# Mutating a minibinder against a ferredoxin family protein

The target is a ferredoxin family protein from Acidithiobacillus.

Target sequence: MPHVITENCIMCRYGSCVDVCPVVCFHEGPNFMTIDPAECVDCGICVNACEANAIFPAAQLPPSLAHYQRLNEALSAVWPLVIEASGPLTDADAWNGAIGKLQHLVGRMNHSGG

Starting binder sequence: DEIEKEVYEFMKDIGKRSPKLRRKFERNLKFLLKYAKRSPKKFRNLMYLYKITSSKRFEKILERVIRRIELQ

Predicted starting complex, target first:
Amino acid sequence: MPHVITENCIMCRYGSCVDVCPVVCFHEGPNFMTIDPAECVDCGICVNACEANAIFPAAQLPPSLAHYQRLNEALSAVWPLVIEASGPLTDADAWNGAIGKLQHLVGRMNHSGG
Amino acid sequence: DEIEKEVYEFMKDIGKRSPKLRRKFERNLKFLLKYAKRSPKKFRNLMYLYKITSSKRFEKILERVIRRIELQ
Repeated sequence: MPHVITENCIMCRYGSCVDVCPVVCFHEGPNFMTIDPAECVDCGICVNACEANAIFPAAQLPPSLAHYQRLNEALSAVWPLVIEASGPLTDADAWNGAIGKLQHLVGRMNHSGG
Repeated sequence: DEIEKEVYEFMKDIGKRSPKLRRKFERNLKFLLKYAKRSPKKFRNLMYLYKITSSKRFEKILERVIRRIELQ
């Protein structure tokens, strides 16, 4: 079962998960990060690296976050693969722990937006 | 330097248990050295995965890594 990045990553995108992933399965969006489920080897190393505590094994994904599994898959197909993260967003700490962040997700369209 | 020595030592270690896996590693050594030098933490975590997974599973993991870094 792959790991899934969920809501609290939105507007934070700290990127520490990228630094520790040995298989390079992370795709970077303008204000979110996703895991390609086809590439993830389910090692779990990224879970404790995420300052937003946003990463779950798919088998332990809370029901309220279940839709992120498909979202990770879909966005990984269109967002660039990254070996190095671009770094935390400017206001990451202010957004860490905020609720209802799905409405703030940027770049779901097939645009070359940054 | 330090990470380069770790790469060569790792290649020797896997060769003791799996000549097939060593050949795959050695064939791609140029890319794997570049990866390790660019991202030492990622490479050390790759070595950790080898320690805790079967050689068959690690072969698939290594193929994934090589494909990803080769395309970069």

Every structure and every effect on binding described here is a computer prediction, not a measurement.

## Candidate 1

Do the binder mutations M11E and M47K weaken or strengthen its grip on the target? They are predicted to weaken it greatly, leaving no reliable bound arrangement. Neither Met11 in helix 1 nor Met47 in helix 3 keeps steady contact with the target, so contacts do not explain this. Replacing greasy side chains with charged ones may disturb the binder's own fold. The starting design remains the running best.

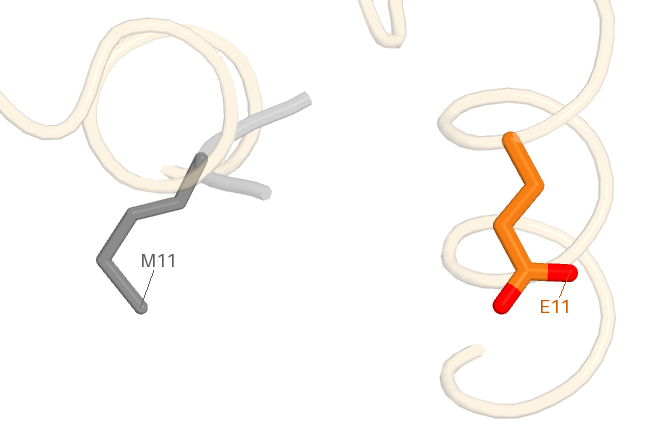
M11E laid onto the earlier design's pose, with the old side chain gray, the new one orange, and no target residue (blue in the close-ups) near enough to draw. Dashes in these pictures mark polar contacts in a single prediction; the text counts only contacts that most of the models share.

## Candidate 2

Do L46M, R64A and R68Y tend to improve or spoil binding? They spoil predicted binding badly, and no dependable pose emerges. In the running best, Leu46 rests on target Pro22, while Arg64 and Arg68 in helix 4 form salt bridges with target Glu39. Alanine and tyrosine cannot supply that positive charge, a plausible cause, though the methionine may contribute.

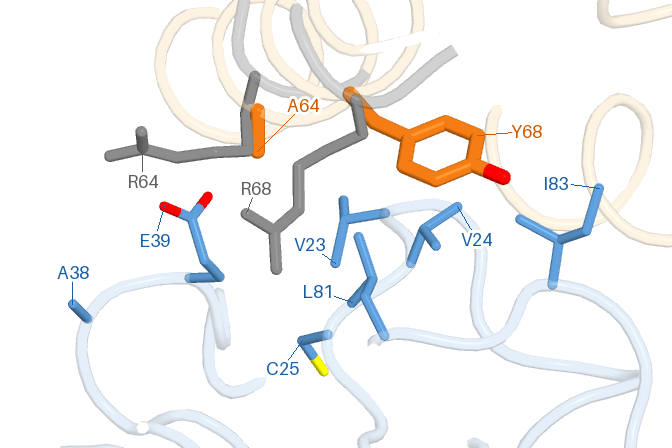
R68Y and R64A, with target Val23, Val24, Glu39 and Leu81.

## Candidate 3

If we introduce Y35F, L49M and R68Y, does binding go down? Yes, the prediction drops sharply and the binder's placement becomes uncertain. Phenylalanine lacks the hydroxyl with which Tyr35 can hydrogen-bond to the backbone of target Pro22. Leu49's fit against target Pro22 and Cys43 is also at stake, as is Arg68's salt bridge. Their shares cannot be separated.

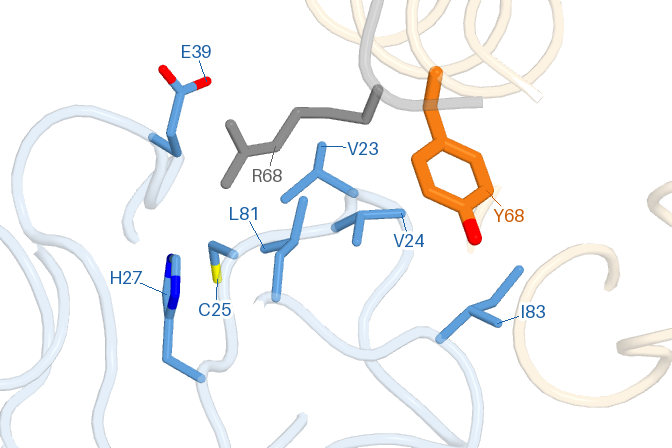
R68Y, with target Val23, Val24, Glu39 and Leu81.

## Candidate 4

Is there any binding benefit from I61T and R68Y? None: the pair is a predicted liability. Tyr68 still lies against target Val24 and Leu81, but loses arginine's salt bridge to target Glu39 and its hydrogen bond to the Val24 backbone. Ile61 sits against target Val41, whereas the smaller, polar Thr61 only grazes it and target Val23. Greasy contact alone seems a poor substitute for the charge at position 68.

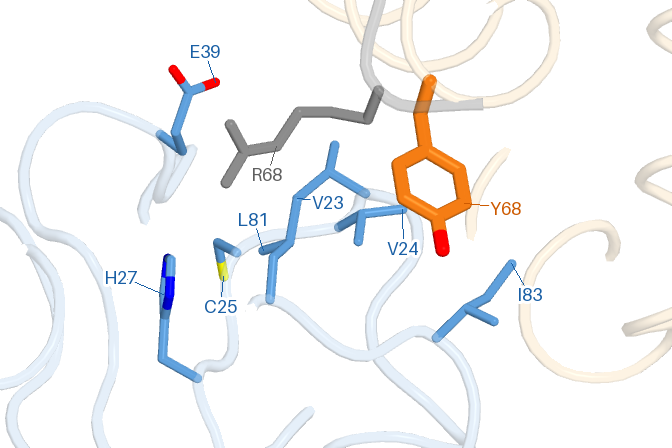
R68Y, with target Val24, His27, Glu39 and Leu81.

## Candidate 5

Do K42M, K51E and R57E make this a weaker binder? Yes, weaker in the prediction. Lys42 in helix 3 hydrogen-bonds to the backbones of target Val18, Cys21 and Ile83. Methionine occupies the same area but cannot donate such bonds. Glu57 loses Arg57's bond to the backbone of target Val41, and position 51 has no steady target contact either way. The missing hydrogen bonds offer a likely explanation.

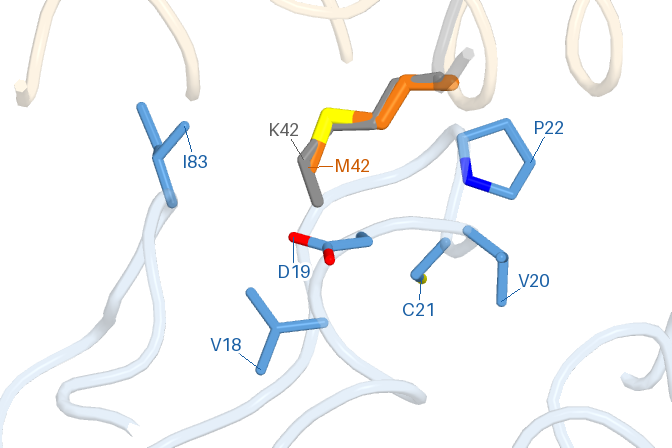
K42M, with target Val18, Asp19, Cys21 and Ile83.

## Candidate 6

Do K41R, R64K and R68K loosen or tighten the grip? They tighten the predicted grip considerably. Both new lysines keep the salt bridges to target Glu39. Lys64 also settles against target Val23 and Val41, and Lys68 adds a backbone hydrogen bond to target Val23 alongside the one to Val24. Arg41 still touches target Asp19 but leaves Val20.

Lysine's compact tip may fit here better than arginine's broad, flat one, although no mutation is tested alone. All three are carried into the new running best.

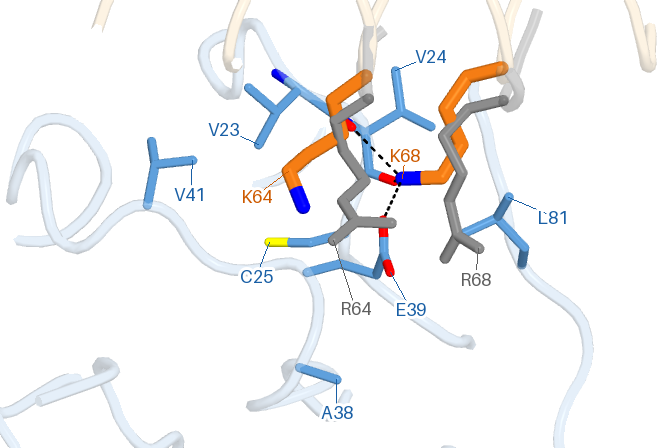
R68K and R64K, with target Val23, Val24, Glu39 and Val41.

## Candidate 7

Are K42Y and L49M likely to improve or spoil binding? They are expected to spoil it severely, with no trustworthy pose remaining. In the running best, Lys42 bonds to the backbones of target Val18 and Ile83, and Leu49 nestles against target Pro22, Cys43 and Ile45. A bulky, neutral ring probably cannot imitate the lysine, and methionine may fit less snugly than leucine.

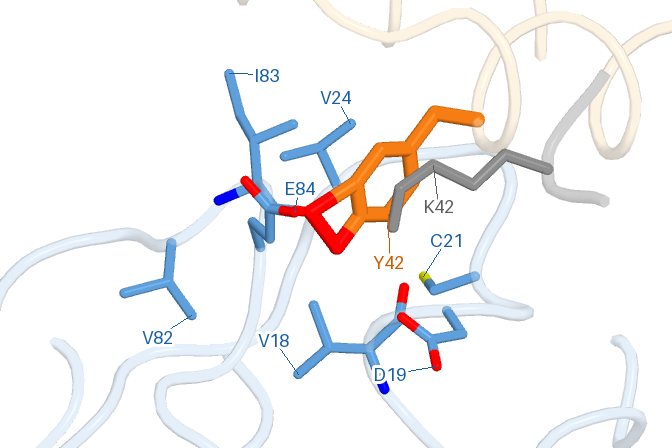
K42Y, with target Val18, Asp19, Cys21 and Ile83.

## Candidate 8

If we make K42Y and I61L, does binding fall? Yes, predicted binding falls steeply, and the complex has no convincing arrangement. Ile61 only brushes target Val23 and Val41 in the running best, and leucine is a mild replacement. Suspicion therefore falls on the tyrosine, shared with candidate 7, and the loss of Lys42's backbone bonds.

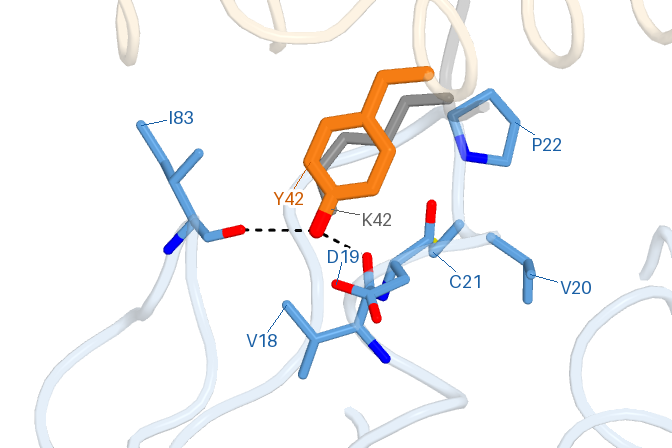
K42Y, with target Val18, Cys21, Pro22 and Ile83.

## Candidate 9

Does binding gain anything from K42S, L46M and L49V? No, they carry a heavy predicted cost, and the binder finds no reliable position. Serine is probably too short to reach the target backbone as Lys42 does. The other mutations reshape the leucines of helix 3 that cover target Pro22, so several neighboring contacts are at risk together.

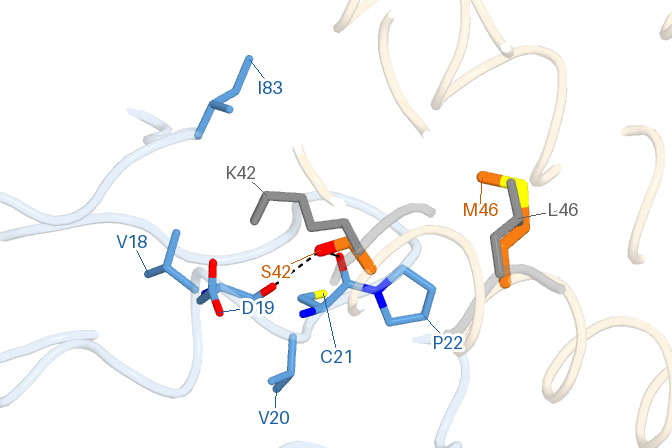
K42S and L46M, with target Val18, Cys21, Pro22 and Ile83.

## Candidate 10

Do L49F and K68R weaken this binder? Yes, the modelled binding is far weaker. Phe49 keeps target Cys43 and reaches Val41, but gives up Pro22 and Ile45. Arg68 retains the salt bridge to target Glu39 and adds one to Asp36, yet loses the bond to the Val23 backbone. Nearby, Lys64 loses its salt bridge. A new charge pair evidently does not guarantee a better fit.

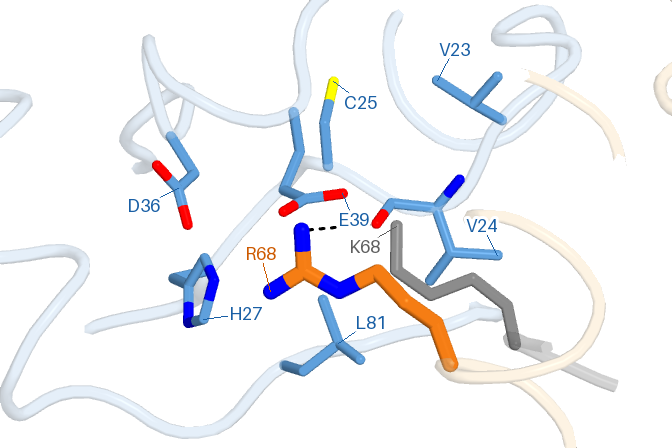
K68R, with target Val23, Val24, Asp36 and Glu39.

## Candidate 11

Do R38A and K42R weaken or strengthen the hold on the target? They weaken it, according to the model. Ala38 in helix 2 loses Arg38's contact with target Ile83 and its salt bridge to Glu84. Arg42 still bonds to the backbones of target Val18 and Ile83 and adds Cys21, but Lys64 loses its salt bridge. The cost could come from trimming Arg38, from accommodating Arg42, or both.

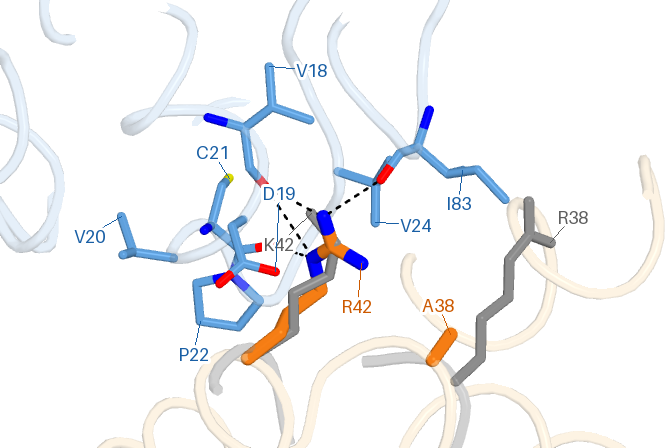
K42R and R38A, with target Val18, Cys21, Pro22 and Ile83.

## Candidate 12

Would K42E and L49E tend to help or harm binding? They do great harm in the prediction, which yields no credible pose. Glutamate cannot donate Lys42's hydrogen bonds and would bring negative charge toward backbone oxygens and target Asp19. At position 49, it puts a charge where leucine covers the nonpolar target Pro22 and Ile45. Either mismatch could be costly.

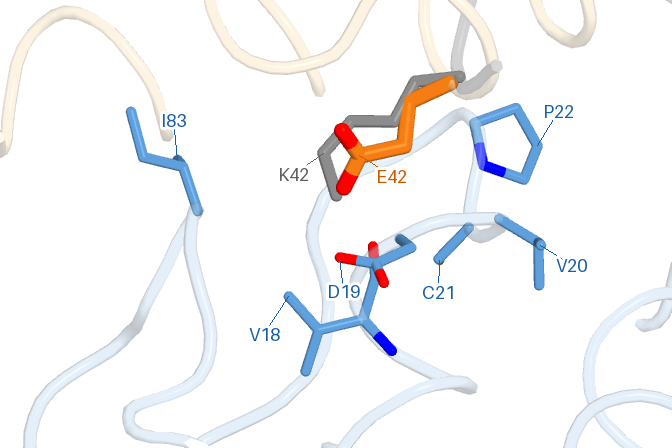
K42E, with target Val18, Asp19, Cys21 and Ile83.

## Candidate 13

With K42V and K64V, does binding go down? Yes, it is predicted to drop a long way, and the binder's position is unresolved. Short, nonpolar valines can provide neither Lys42's bonds to the target backbone nor Lys64's salt bridge to target Glu39. Reach and charge probably both matter.

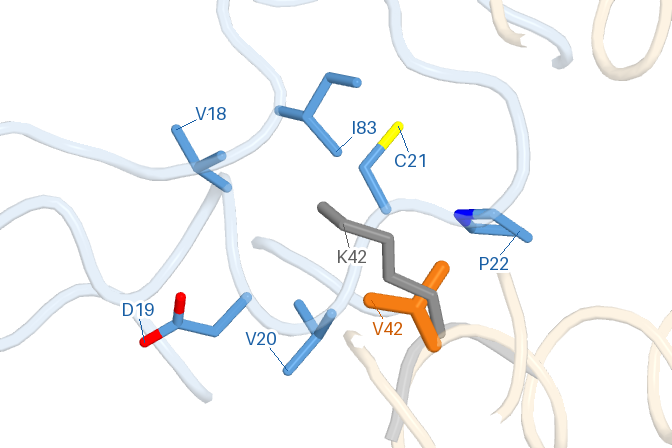
K42V, with target Val18, Cys21, Pro22 and Ile83.

## Candidate 14

Is there a benefit from R41F and N45Q? None, as they are a major predicted liability. Phe41 has no lasting target contact, whereas Arg41 touches target Asp19. Gln45 stays against target Pro22 and Ile45 but loses Asn45's hydrogen bond to the Val20 backbone, perhaps because its amide sits one carbon farther out. Arg38's salt bridge to target Glu84 also disappears.

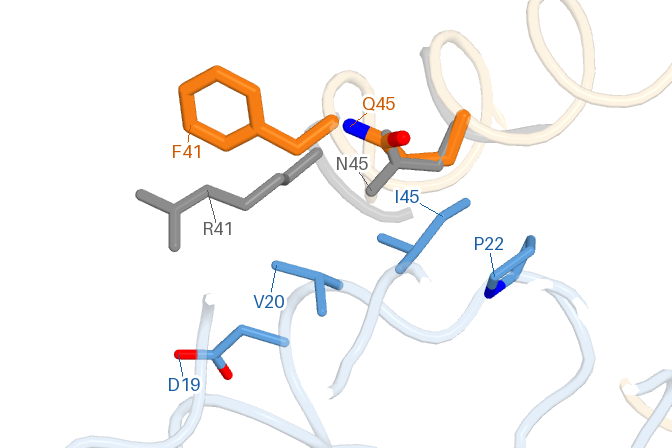
N45Q and R41F, with target Asp19, Val20, Pro22 and Ile45.

## Candidate 15

Do S39T, L49F and I61L make for a weaker binder? Yes, a much weaker one by prediction. Ser39, in a loop, skims target Ile83, while Thr39 meets Glu84. Leu61 makes firmer contact with target Val23 and Val41. Phe49, however, again trades target Pro22 and Ile45 for Val41. The repeat of candidate 10 suggests that the ring suits this patch poorly.

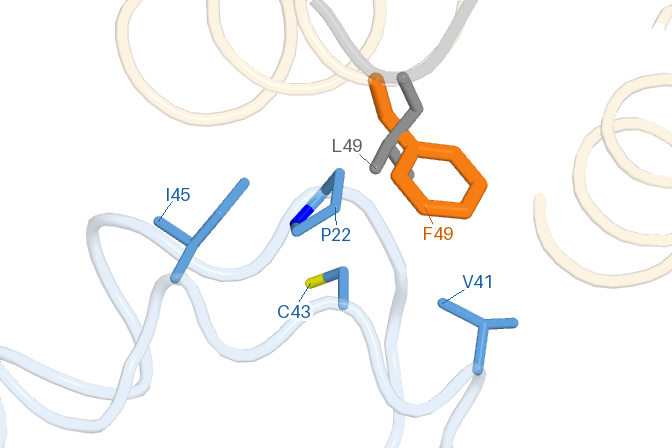
L49F, with target Pro22, Val41, Cys43 and Ile45.

## Candidate 16

Do G15A and Q72M weaken or strengthen the grip? They strengthen the predicted grip. The contacts reveal little: position 15 has no steady target contact, position 72 touches target Ile83 before and after, and Lys64 even loses target Val23. Alanine may steady helix 1 better than flexible glycine, and nonpolar methionine may suit Ile83 better than glutamine. Both mutations join the running best.

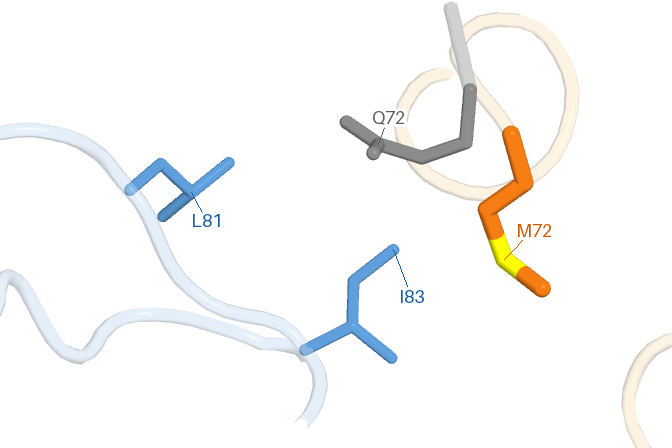
Q72M, with target Leu81 and Ile83.

## Candidate 17

Do Y35R and N45R tend to improve or spoil binding? They spoil the computed binding badly, leaving no dependable docking. Tyr35 bonds to the backbone of target Pro22 and leans on Val24, while Asn45 bonds to the backbone of target Val20. Long, charged arginines probably cannot reproduce that close geometry.

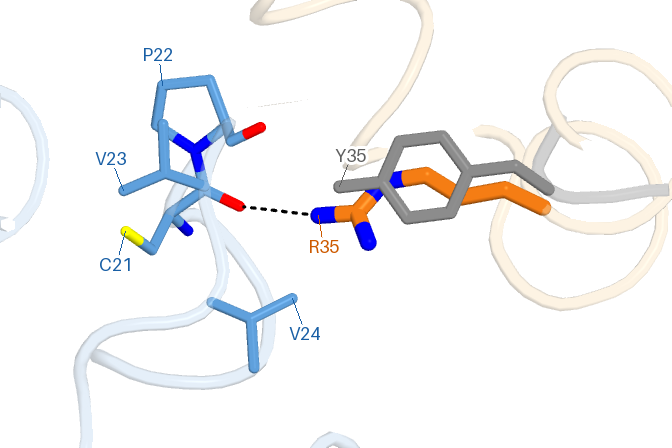
Y35R, with target Cys21, Pro22, Val23 and Val24.

## Candidate 18

If we introduce R41T, K42L and L49R, does binding decline? Yes, a large decline is predicted, without a reliable pose. Arg41, which lies against target Val20 in the running best, becomes shorter. Leu42 cannot make lysine's hydrogen bonds, and Arg49 brings charge to the patch at target Pro22, Cys43 and Ile45. Exchanging charged and greasy roles seems to suit neither site.

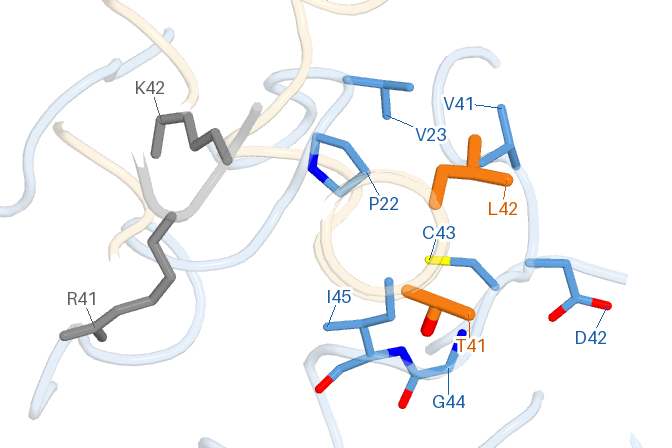
K42L and R41T laid onto the earlier design's pose, with target Pro22, Val23, Val41, Cys43 and Ile45.

## Candidate 19

Does binding benefit from R41K and M72F? Yes, there is a predicted benefit. Phe72 keeps methionine's contact with target Ile83 and extends to Val24, while the restored Lys41 touches target Asp19 instead of Val20. Lys42 gains target Pro22 and Val24, and Lys64 regains target Val23, although Tyr35 loses target Val24 and Leu49 loses target Pro22. The ring may cover the nonpolar surface more fully, but its effect is not isolated. Both mutations are kept.

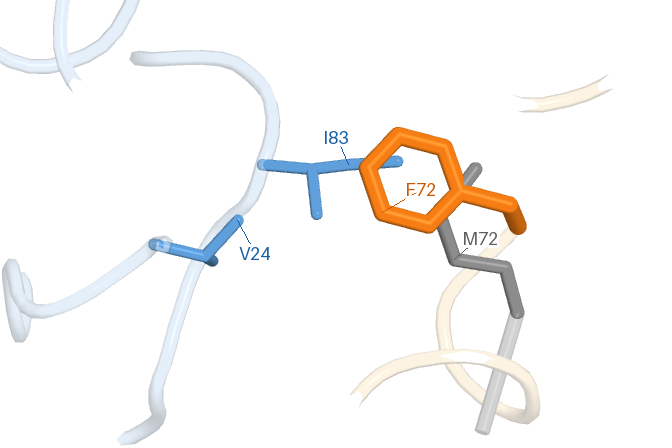
M72F, with target Val24 and Ile83.

## What this target wants from a binder

Candidate 19 is the overall best, with a confidently modelled interface and predicted binding far better than the start. It carries G15A, R64K, R68K and Q72F, with position 41 back at lysine.

Final binder sequence: DEIEKEVYEFMKDIAKRSPKLRRKFERNLKFLLKYAKRSPKKFRNLMYLYKITSSKRFEKILEKVIRKIELF

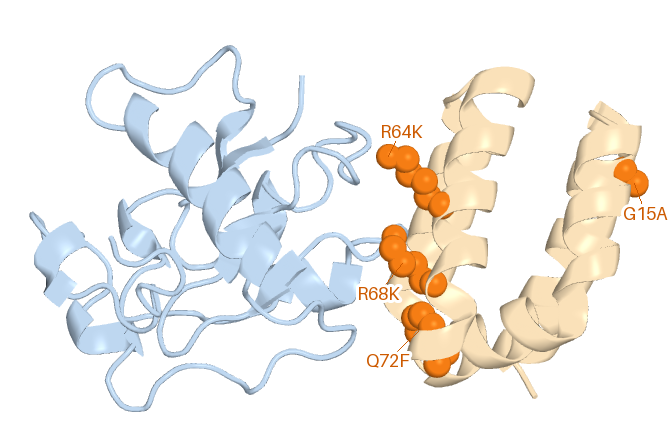
The whole final complex, with the target pale blue, the binder pale orange and side chains that differ from the start as orange spheres.

The predictions favor hydrogen-bond donors that reach the target's exposed backbone. Binder Lys42 serves target Val18 and Ile83, Asn45 serves Val20, Tyr35 serves Pro22, and Arg57 serves Val41. Every candidate replacing one of these donors fares worse, though always alongside other mutations.

They also favor positive charge near the target's glutamates, with Arg38 at Glu84 and lysines at 64 and 68 near Glu39. In the final model, Lys68 holds that salt bridge and bonds to the backbones of target Val23 and Val24. Lys64 instead bonds to the backbone of target Ala38.

Nonpolar side chains complete the predicted fit. Binder Leu46 covers target Pro22, Leu49 covers Cys43 and Ile45, and Ile61 and Val65 meet Val41 and Val23. Binder Leu71 and Phe72 together cover target Val24, Leu81 and Ile83.

The predictions argue against removing the positive charge at binder positions 42, 64 or 68, lengthening Asn45, or altering the size or polarity of Leu49. They also caution against charging Met11 and Met47 together, even though neither steadily touches the target.